The target is tRNA pseudouridine synthase A: MTALVRLRLDISYDGSDFAGWARQPGQRTVQGVIEDALARVLRLDPAPVLTVAGRTDAGVHARGQVAHVVVPHAAYTAVNGTLPRRLAGVLPPDVRVWRIAPAPDTFDARFSALSRRYEYRVCDDPVGVEPLRRRDVLWHPRPLNLDRMNAACALLLGEHDFAAYCRRREGATTIRKLLRYEWTREEPRLAVATVEADAFCHSMVRALVGALLMVGDGRRDIEWPAQVLAAGVRDSSVNVAPAHGLSLEEIRYPDAGDFARRAQETRRVRTLNATGGGSAPAEAAGEGADASESSSARVS

The starting binder is a 74-residue helical miniprotein: SQPINELKVAVALSPIINKFYDYKEEYGGTTDEIMEALADDMRALRKKYGLNDAEFELMVSRFRGFVEEYLAAH

This is the structural model for those sequences.
Amino acid sequence: MTALVRLRLDISYDGSDFAGWARQPGQRTVQGVIEDALARVLRLDPAPVLTVAGRTDAGVHARGQVAHVVVPHAAYTAVNGTLPRRLAGVLPPDVRVWRIAPAPDTFDARFSALSRRYEYRVCDDPVGVEPLRRRDVLWHPRPLNLDRMNAACALLLGEHDFAAYCRRREGATTIRKLLRYEWTREEPRLAVATVEADAFCHSMVRALVGALLMVGDGRRDIEWPAQVLAAGVRDSSVNVAPAHGLSLEEIRYPDAGDFARRAQETRRVRTLNATGGGSAPAEAAGEGADASESSSARVS
Amino acid sequence: SQPINELKVAVALSPIINKFYDYKEEYGGTTDEIMEALADDMRALRKKYGLNDAEFELMVSRFRGFVEEYLAAH
Repeated sequence: MTALVRLRLDISYDGSDFAGWARQPGQRTVQGVIEDALARVLRLDPAPVLTVAGRTDAGVHARGQVAHVVVPHAAYTAVNGTLPRRLAGVLPPDVRVWRIAPAPDTFDARFSALSRRYEYRVCDDPVGVEPLRRRDVLWHPRPLNLDRMNAACALLLGEHDFAAYCRRREGATTIRKLLRYEWTREEPRLAVATVEADAFCHSMVRALVGALLMVGDGRRDIEWPAQVLAAGVRDSSVNVAPAHGLSLEEIRYPDAGDFARRAQETRRVRTLNATGGGSAPAEAAGEGADASESSSARVS
Repeated sequence: SQPINELKVAVALSPIINKFYDYKEEYGGTTDEIMEALADDMRALRKKYGLNDAEFELMVSRFRGFVEEYLAAH
């Protein structure tokens, strides 16, 4: 019997030369590059398959991407804690796996996630973006009023149907909880959006940034992004901001102790439901005062 | 009953969960609707990883359980 281990990977990448995260035939993708490197270093055939916390589109960056993978335990122990270094030897310079660690069998990089935090970087200097930042900063050569932008952001916070800011298909839900959206001036020429939610729909962050840029440069009133939200349909006047300004910064998970406790609670409820009707429970609502935790019940 | 190779089941389960995440981003649905929509994908993964009947039934059962838990939580 082959013993297995579930591994959490902490990943960063410059997305500029990738066709996104998700493996696609004939395309250079972050998933494909990492899976092929894992197969080579761990000598696995077929290549192991990653599950990612949040897929990123072509050109989008990440500093705090998370994925998991299941591999033979013997293959993992054979590299004796050196797997990140071994991967660095075969990975291209635009992707790094900083940390690899065993995770509980109930951990799922996407299902277990409590929230995702993005940053979007904009230079509003009419002369241009610092050349060393050209790959991850949008040049928007119109002065931005961050006070107006933050007033508009405040009207978007909380749980809403974000259909107007999403690519929506029939039957798909676009209800999300926007936990944080704010703009800060980190340097005289650099404005940074921080956007955090329980989850995002397709292109949602870039659409929210696009709307706020129009408020910030005076093309739209403070109330306009909330009016678009309330209308509930995709508004063609919202320009989706370019990918290269966007970076996935962090995926929040339950604390290790809380995760183990939530895994036990998930199994207990499913056992009771299986004995009396059993299935895995909803996430442990009400666990911890900060309530930023999910239990991703892997069917056990 | 046929023997079960747990590694084959685990390897096949990962890509079907990924396809569920892709499907859920684009569409809604009940568990039964999702299982039907992804039936051809599960059969393709059976062929790709060489799952016998017992292994395939186990993969399908585990995937259904995952979908049910996900939808209940979301």

The site is made mostly of loops. At one end, target Leu4, Pro46, Val49 and Pro72 form a nonpolar surface. Thr51 lies in the middle, and beyond it are the charged Arg55, Asp108, Arg110 and Arg169, along with the ring of Phe111. The binder lays its first helix across this surface, while its second reaches target Pro46 and its third rests against Phe111. All structures and binding changes here are computed predictions, not measurements. Each design makes one mutation in the current lead, which at first is the starting binder.

## Arginine 62 to tryptophan

Binder Arg62, on helix 3, has no consistent contact with the target. Putting tryptophan there is predicted to destabilize the complex, so the starting binder stays in place. The indole only grazes target Arg270, and the pose shifts: binder Glu69 comes against target Thr266 and Val269, while binder Glu26 loses its salt bridge to Arg169. That rearrangement may cost more than the large ring returns.

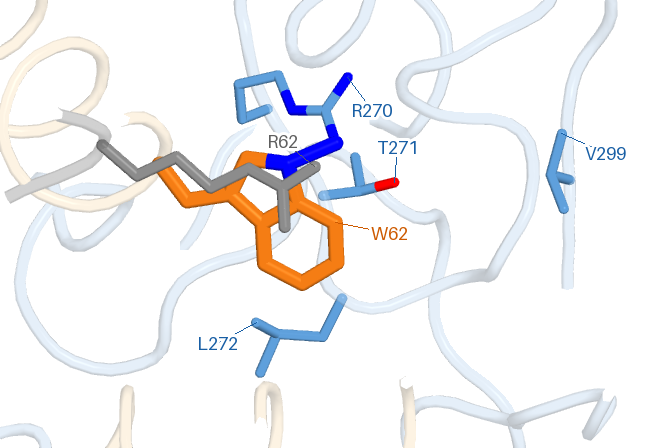
Arginine 62 to tryptophan, with the old side chain in gray, the new one in orange, and target Arg270, Thr271 and Leu272 in blue. Only one of the repeated predictions is pictured each time, with dashes for its possible hydrogen bonds; a bond that most other predictions lack is treated as absent in the text.

## Tyrosine 21 to arginine

On helix 1, binder Tyr21 lies against target Thr51 and Arg110 and hydrogen-bonds to Asp108 and the backbone of Phe111. The mutation to arginine is predicted to destabilize the complex severely and is dropped. The binder can no longer be placed reliably, so there are no new contacts to read. Arginine probably cannot reproduce the ring's packing, and it would bring a positive charge close to target Arg110.

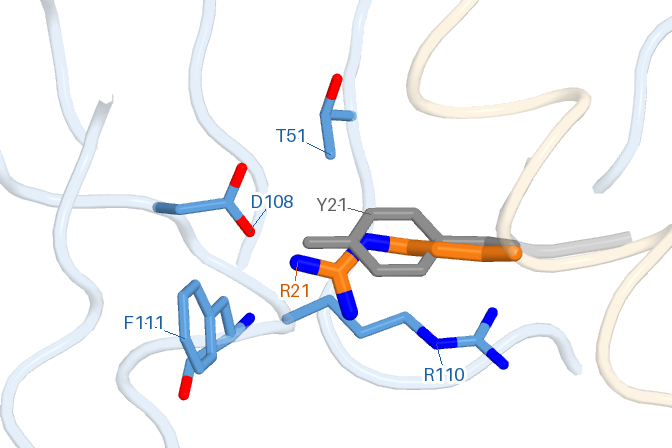
Tyrosine 21 to arginine, overlaid on the earlier pose, with target Thr51, Asp108, Arg110 and Phe111.

## Lysine 24 to methionine

A turn further along, binder Lys24 just brushes target Ala172 and Thr173. Methionine here is predicted to stabilize the complex, and this design becomes the current lead. The pose shifts, but Met24 makes only a faint contact with Ala172, so the contacts do not explain the gain. Removing a positive charge near an arginine-rich part of the target is one possibility, and methionine also suits a helix well.

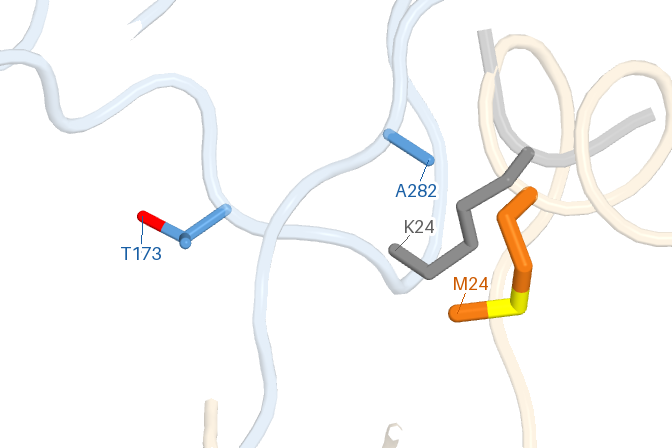
Lysine 24 to methionine, shown with target Thr173 and Ala282.

## Proline 15 to alanine

Binder Pro15 sits within helix 1, against target Val49. With alanine in its place, the prediction is a large stabilization of the complex, and Ala15 joins Met24 in the current lead. Alanine itself hardly reaches Val49, but the binder resettles and its Val11 now packs against target Pro46. The likely cause is in the backbone: proline lacks the amide hydrogen that a helical hydrogen bond needs, and alanine should let this helix lie more regularly along the site.

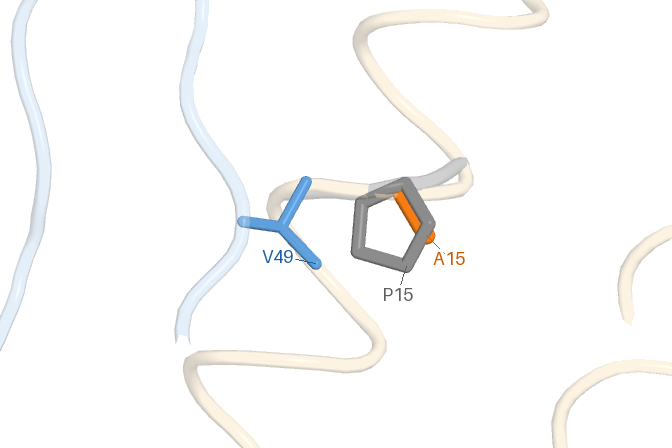
Proline 15 to alanine, beside target Val49.

## Aspartate 22 to glutamate

Binder Asp22, also on helix 1, forms a salt bridge with target Arg55. Glutamate keeps the charge and adds a methylene. The predicted stability of the complex is essentially unchanged, and the current lead keeps aspartate. In the shifted pose, Glu22 only skims Arg55, while binder Glu26 gains a main-chain hydrogen bond with target Gly171. The loss and the gain may roughly cancel.

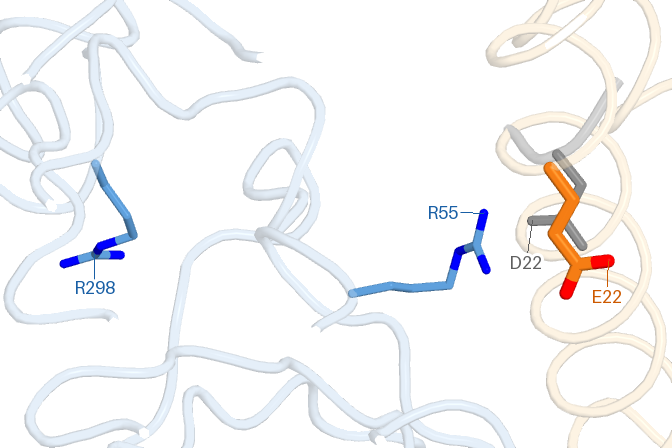
Aspartate 22 to glutamate, with target Arg55 and Arg298.

## Asparagine 18 to glutamine

From helix 1, binder Asn18 hydrogen-bonds to the backbone of target Leu50 and to Thr51, against which it also packs. Lengthening it to glutamine is predicted to destabilize the complex, so asparagine stays. Gln18 bonds to target Gln31 instead, and binder Tyr21 loses its packing against Thr51. Since the amide group is the same, reach seems to matter: the longer side chain probably overshoots the original partners.

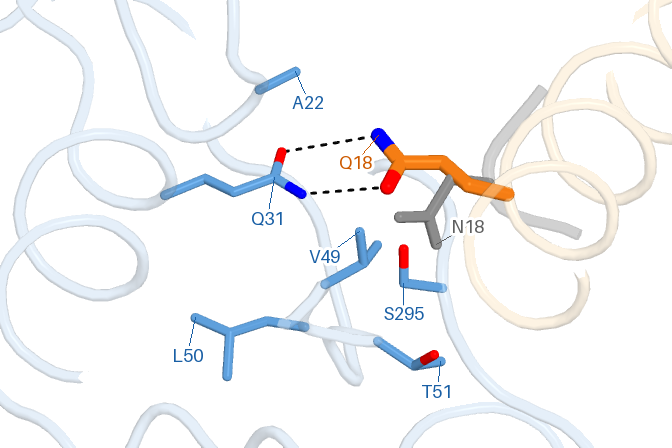
Asparagine 18 to glutamine, among target Gln31, Val49, Leu50 and Thr51.

## Glutamate 69 to aspartate

In the current lead, Glu69 on helix 3 forms salt bridges with target Arg267 and Arg270. Shortening it to aspartate is predicted neither to stabilize nor to destabilize the complex appreciably, and the mutation is not kept. The pose shifts, leaving Asp69 in only marginal contact with target Phe111 and Arg270. Those salt bridges apparently contribute little, as is common for ion pairs that compete with water.

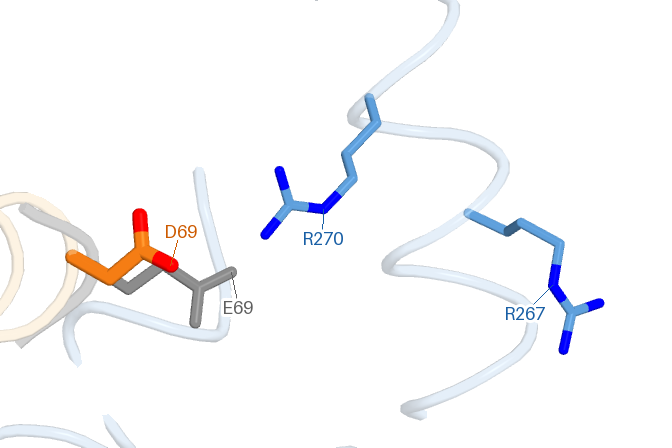
Glutamate 69 to aspartate, with target Arg267 and Arg270.

## Serine 61 to glutamate

Binder Ser61, on helix 3, has no regular partner on the target. A glutamate there leaves the predicted stability about where it was, and the current lead stands. Glu61 makes only glancing contact with target Gly278, so the added charge seems to find nothing to pair with.

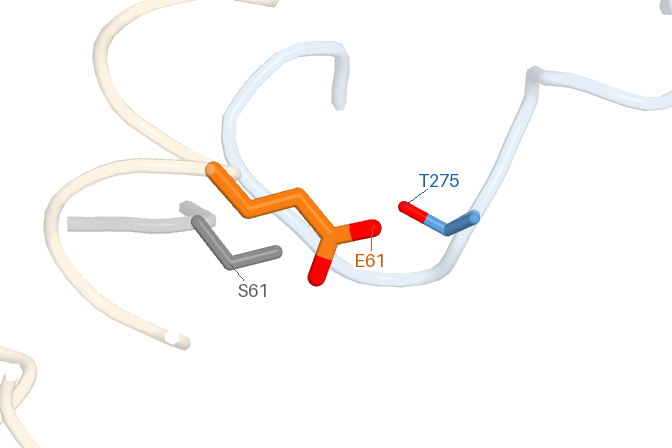
Serine 61 to glutamate, shown with target Thr275.

## Asparagine 18 to lysine

This design returns to binder Asn18, the hydrogen-bonding partner of target Leu50 and Thr51, and substitutes lysine. Strong destabilization of the complex is predicted, and the design is set aside. No reliable pose emerges. Lysine, like glutamine, is longer than asparagine, but it also gives up the amide and would add a positive charge near target Arg55, which may explain the heavier penalty.

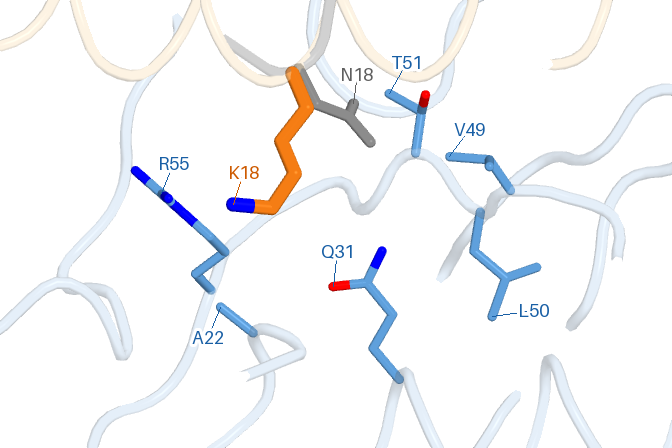
Asparagine 18 to lysine, overlaid on the earlier pose, with target Gln31, Leu50, Thr51 and Arg55.

## Tyrosine 70 to histidine

Binder Tyr70 is one of the helix 3 residues gathered around target Phe111. Exchanging it for histidine makes little difference to the predicted stability, so tyrosine is retained. His70 still rests on Phe111, although the binder moves and its Phe66 loses contact with that ring. This patch appears to accept a smaller aromatic side chain and some rearrangement.

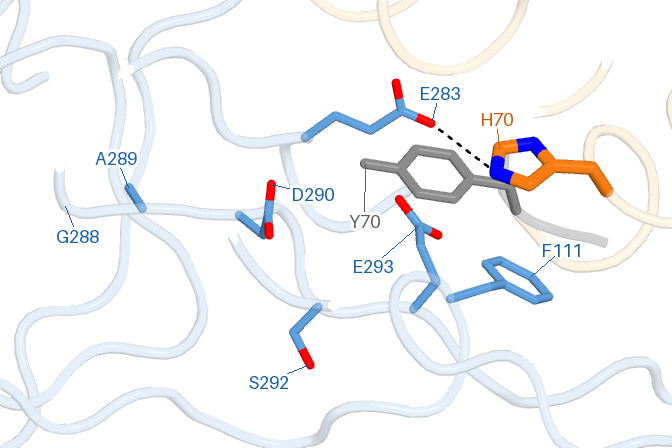
Tyrosine 70 to histidine, with target Phe111, Asp290, Ser292 and Glu293.

## Aspartate 22 to glutamine

Here binder Asp22, which pairs with target Arg55, becomes a neutral glutamine. The mutation is predicted to destabilize the complex greatly and is not carried forward. The binder adopts a different pose, in which Gln22 lies against target Val49 and the salt bridge is gone. Glutamate is nearly the same size and is tolerated, so the negative charge is probably what this position needs.

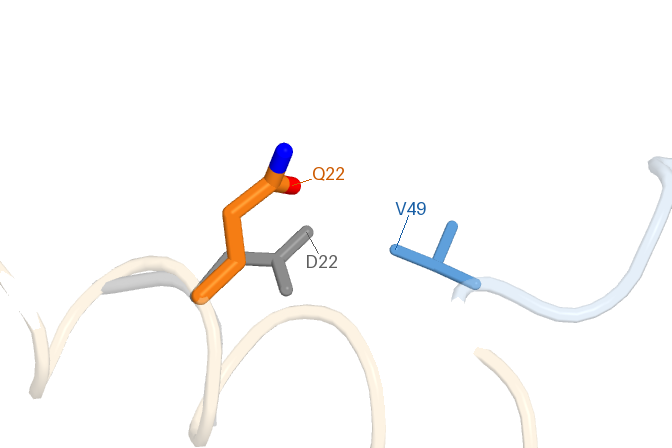
Aspartate 22 to glutamine, with the earlier binder overlaid on the new pose beside target Val49.

## Leucine 7 to tyrosine

Near the start of helix 1, Leu7 of the current lead packs against target Pro72. Tyrosine at this position is predicted to stabilize the complex, and the design takes over as the current lead. Tyr7 keeps the Pro72 contact, extends to target Leu4, Leu44, Pro46 and Val71, and hydrogen-bonds to the backbone of Pro46. The ring probably fills this nonpolar patch more completely, with the hydroxyl providing a polar anchor.

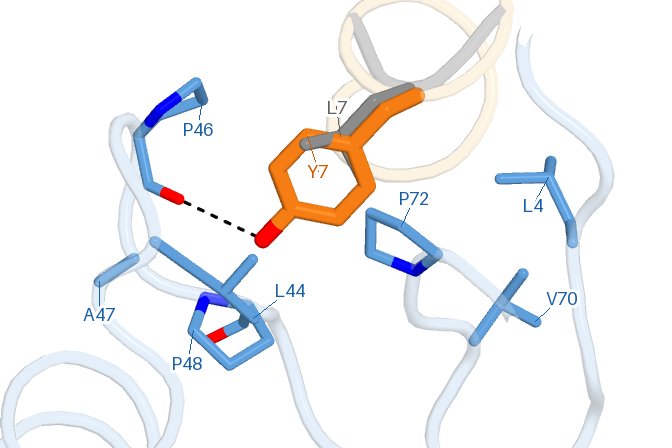
Leucine 7 to tyrosine, among target Leu4, Leu44, Pro46, Val70 and Pro72.

## Tyrosine 7 to lysine

Binder Tyr7, seated among target Leu4, Leu44, Pro46, Val71 and Pro72, is now changed to lysine. The complex is predicted to be sharply destabilized, so the current lead keeps tyrosine. The pose is too uncertain to interpret. A patch that accommodates leucine and favors tyrosine presumably offers nothing to compensate a charged amine for the water it would shed.

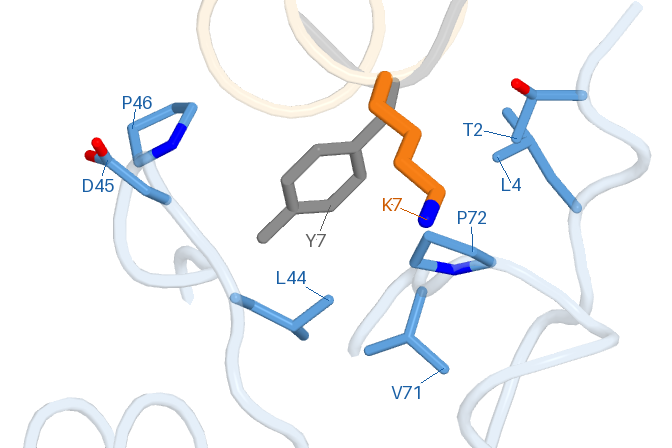
Tyrosine 7 to lysine, overlaid on the earlier pose, with target Leu4, Leu44, Pro46, Val71 and Pro72.

## Alanine 72 to aspartate

Near the end of helix 3, binder Ala72 lies just within reach of target Arg267. Aspartate has no appreciable effect on the predicted stability, and alanine remains. The pose shifts, yet Asp72 touches Arg267 only lightly too. An acid placed near an arginine need not form a salt bridge, and here the geometry may simply not suit one.

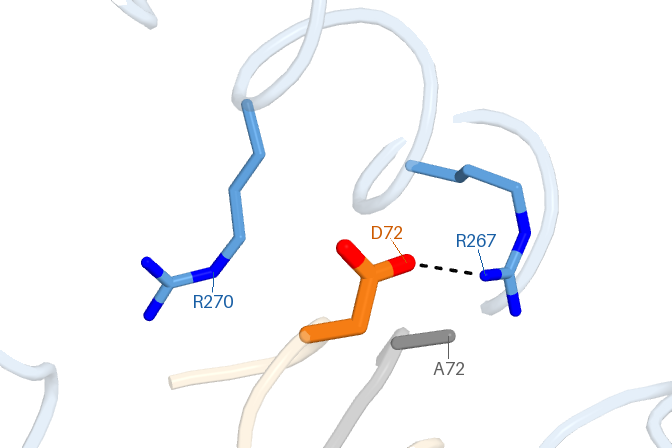
Alanine 72 to aspartate, with target Arg267 and Arg270.

## Glutamate 26 to aspartate

At the end of helix 1, Glu26 of the current lead is in loose contact with target Arg169, Glu170 and Ala172. With aspartate, the complex is predicted to be about as stable as before, and the mutation is left out. Asp26 brushes the same residues, plus target Gly171 and Asp290. Neither acid engages the loop firmly, which may be why length matters little.

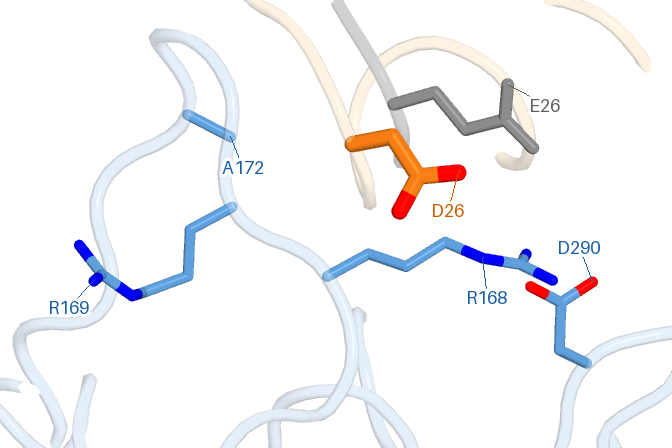
Glutamate 26 to aspartate, with target Arg168, Arg169, Ala172 and Asp290.

## The best design and what the target favors

The best design of the series combines leucine 7 to tyrosine, proline 15 to alanine and lysine 24 to methionine. Its interface is modelled with confidence, and its complex is predicted to be far more stable than that of the starting binder.

Its sequence is: SQPINEYKVAVALSAIINKFYDYMEEYGGTTDEIMEALADDMRALRKKYGLNDAEFELMVSRFRGFVEEYLAAH

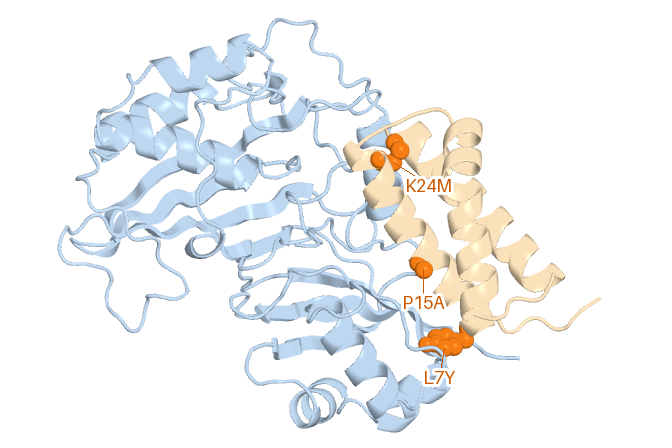
The whole final complex, with the target in pale blue, the binder in pale orange, and the mutated side chains Tyr7, Ala15 and Met24 as orange spheres.

The predictions favor a binder whose first helix carries the interface and matches the target's chemistry along its length. Position 7 does best with a large ring, tyrosine, against the nonpolar patch around target Leu44, Pro46 and Pro72. Position 18 favors the short amide of asparagine for target Leu50 and Thr51. Position 21 favors tyrosine, packed against target Thr51 and Arg110 and bonded to Asp108. Position 22 calls for an acid of either length near target Arg55, which binder Glu25 also engages, though that residue is untested. Alanine at 15 and methionine at 24 help with little direct contact, perhaps through helix geometry and charge.

Helix 3 covers target Phe111 with aromatic side chains and appears more forgiving: histidine serves at 70, and adding or shortening acids at 61, 69 and 72 changes little. The predictions argue against proline at 15, positive side chains at 7, 18 or 21, a longer amide at 18, loss of the charge at 22, and a bulky tryptophan at 62.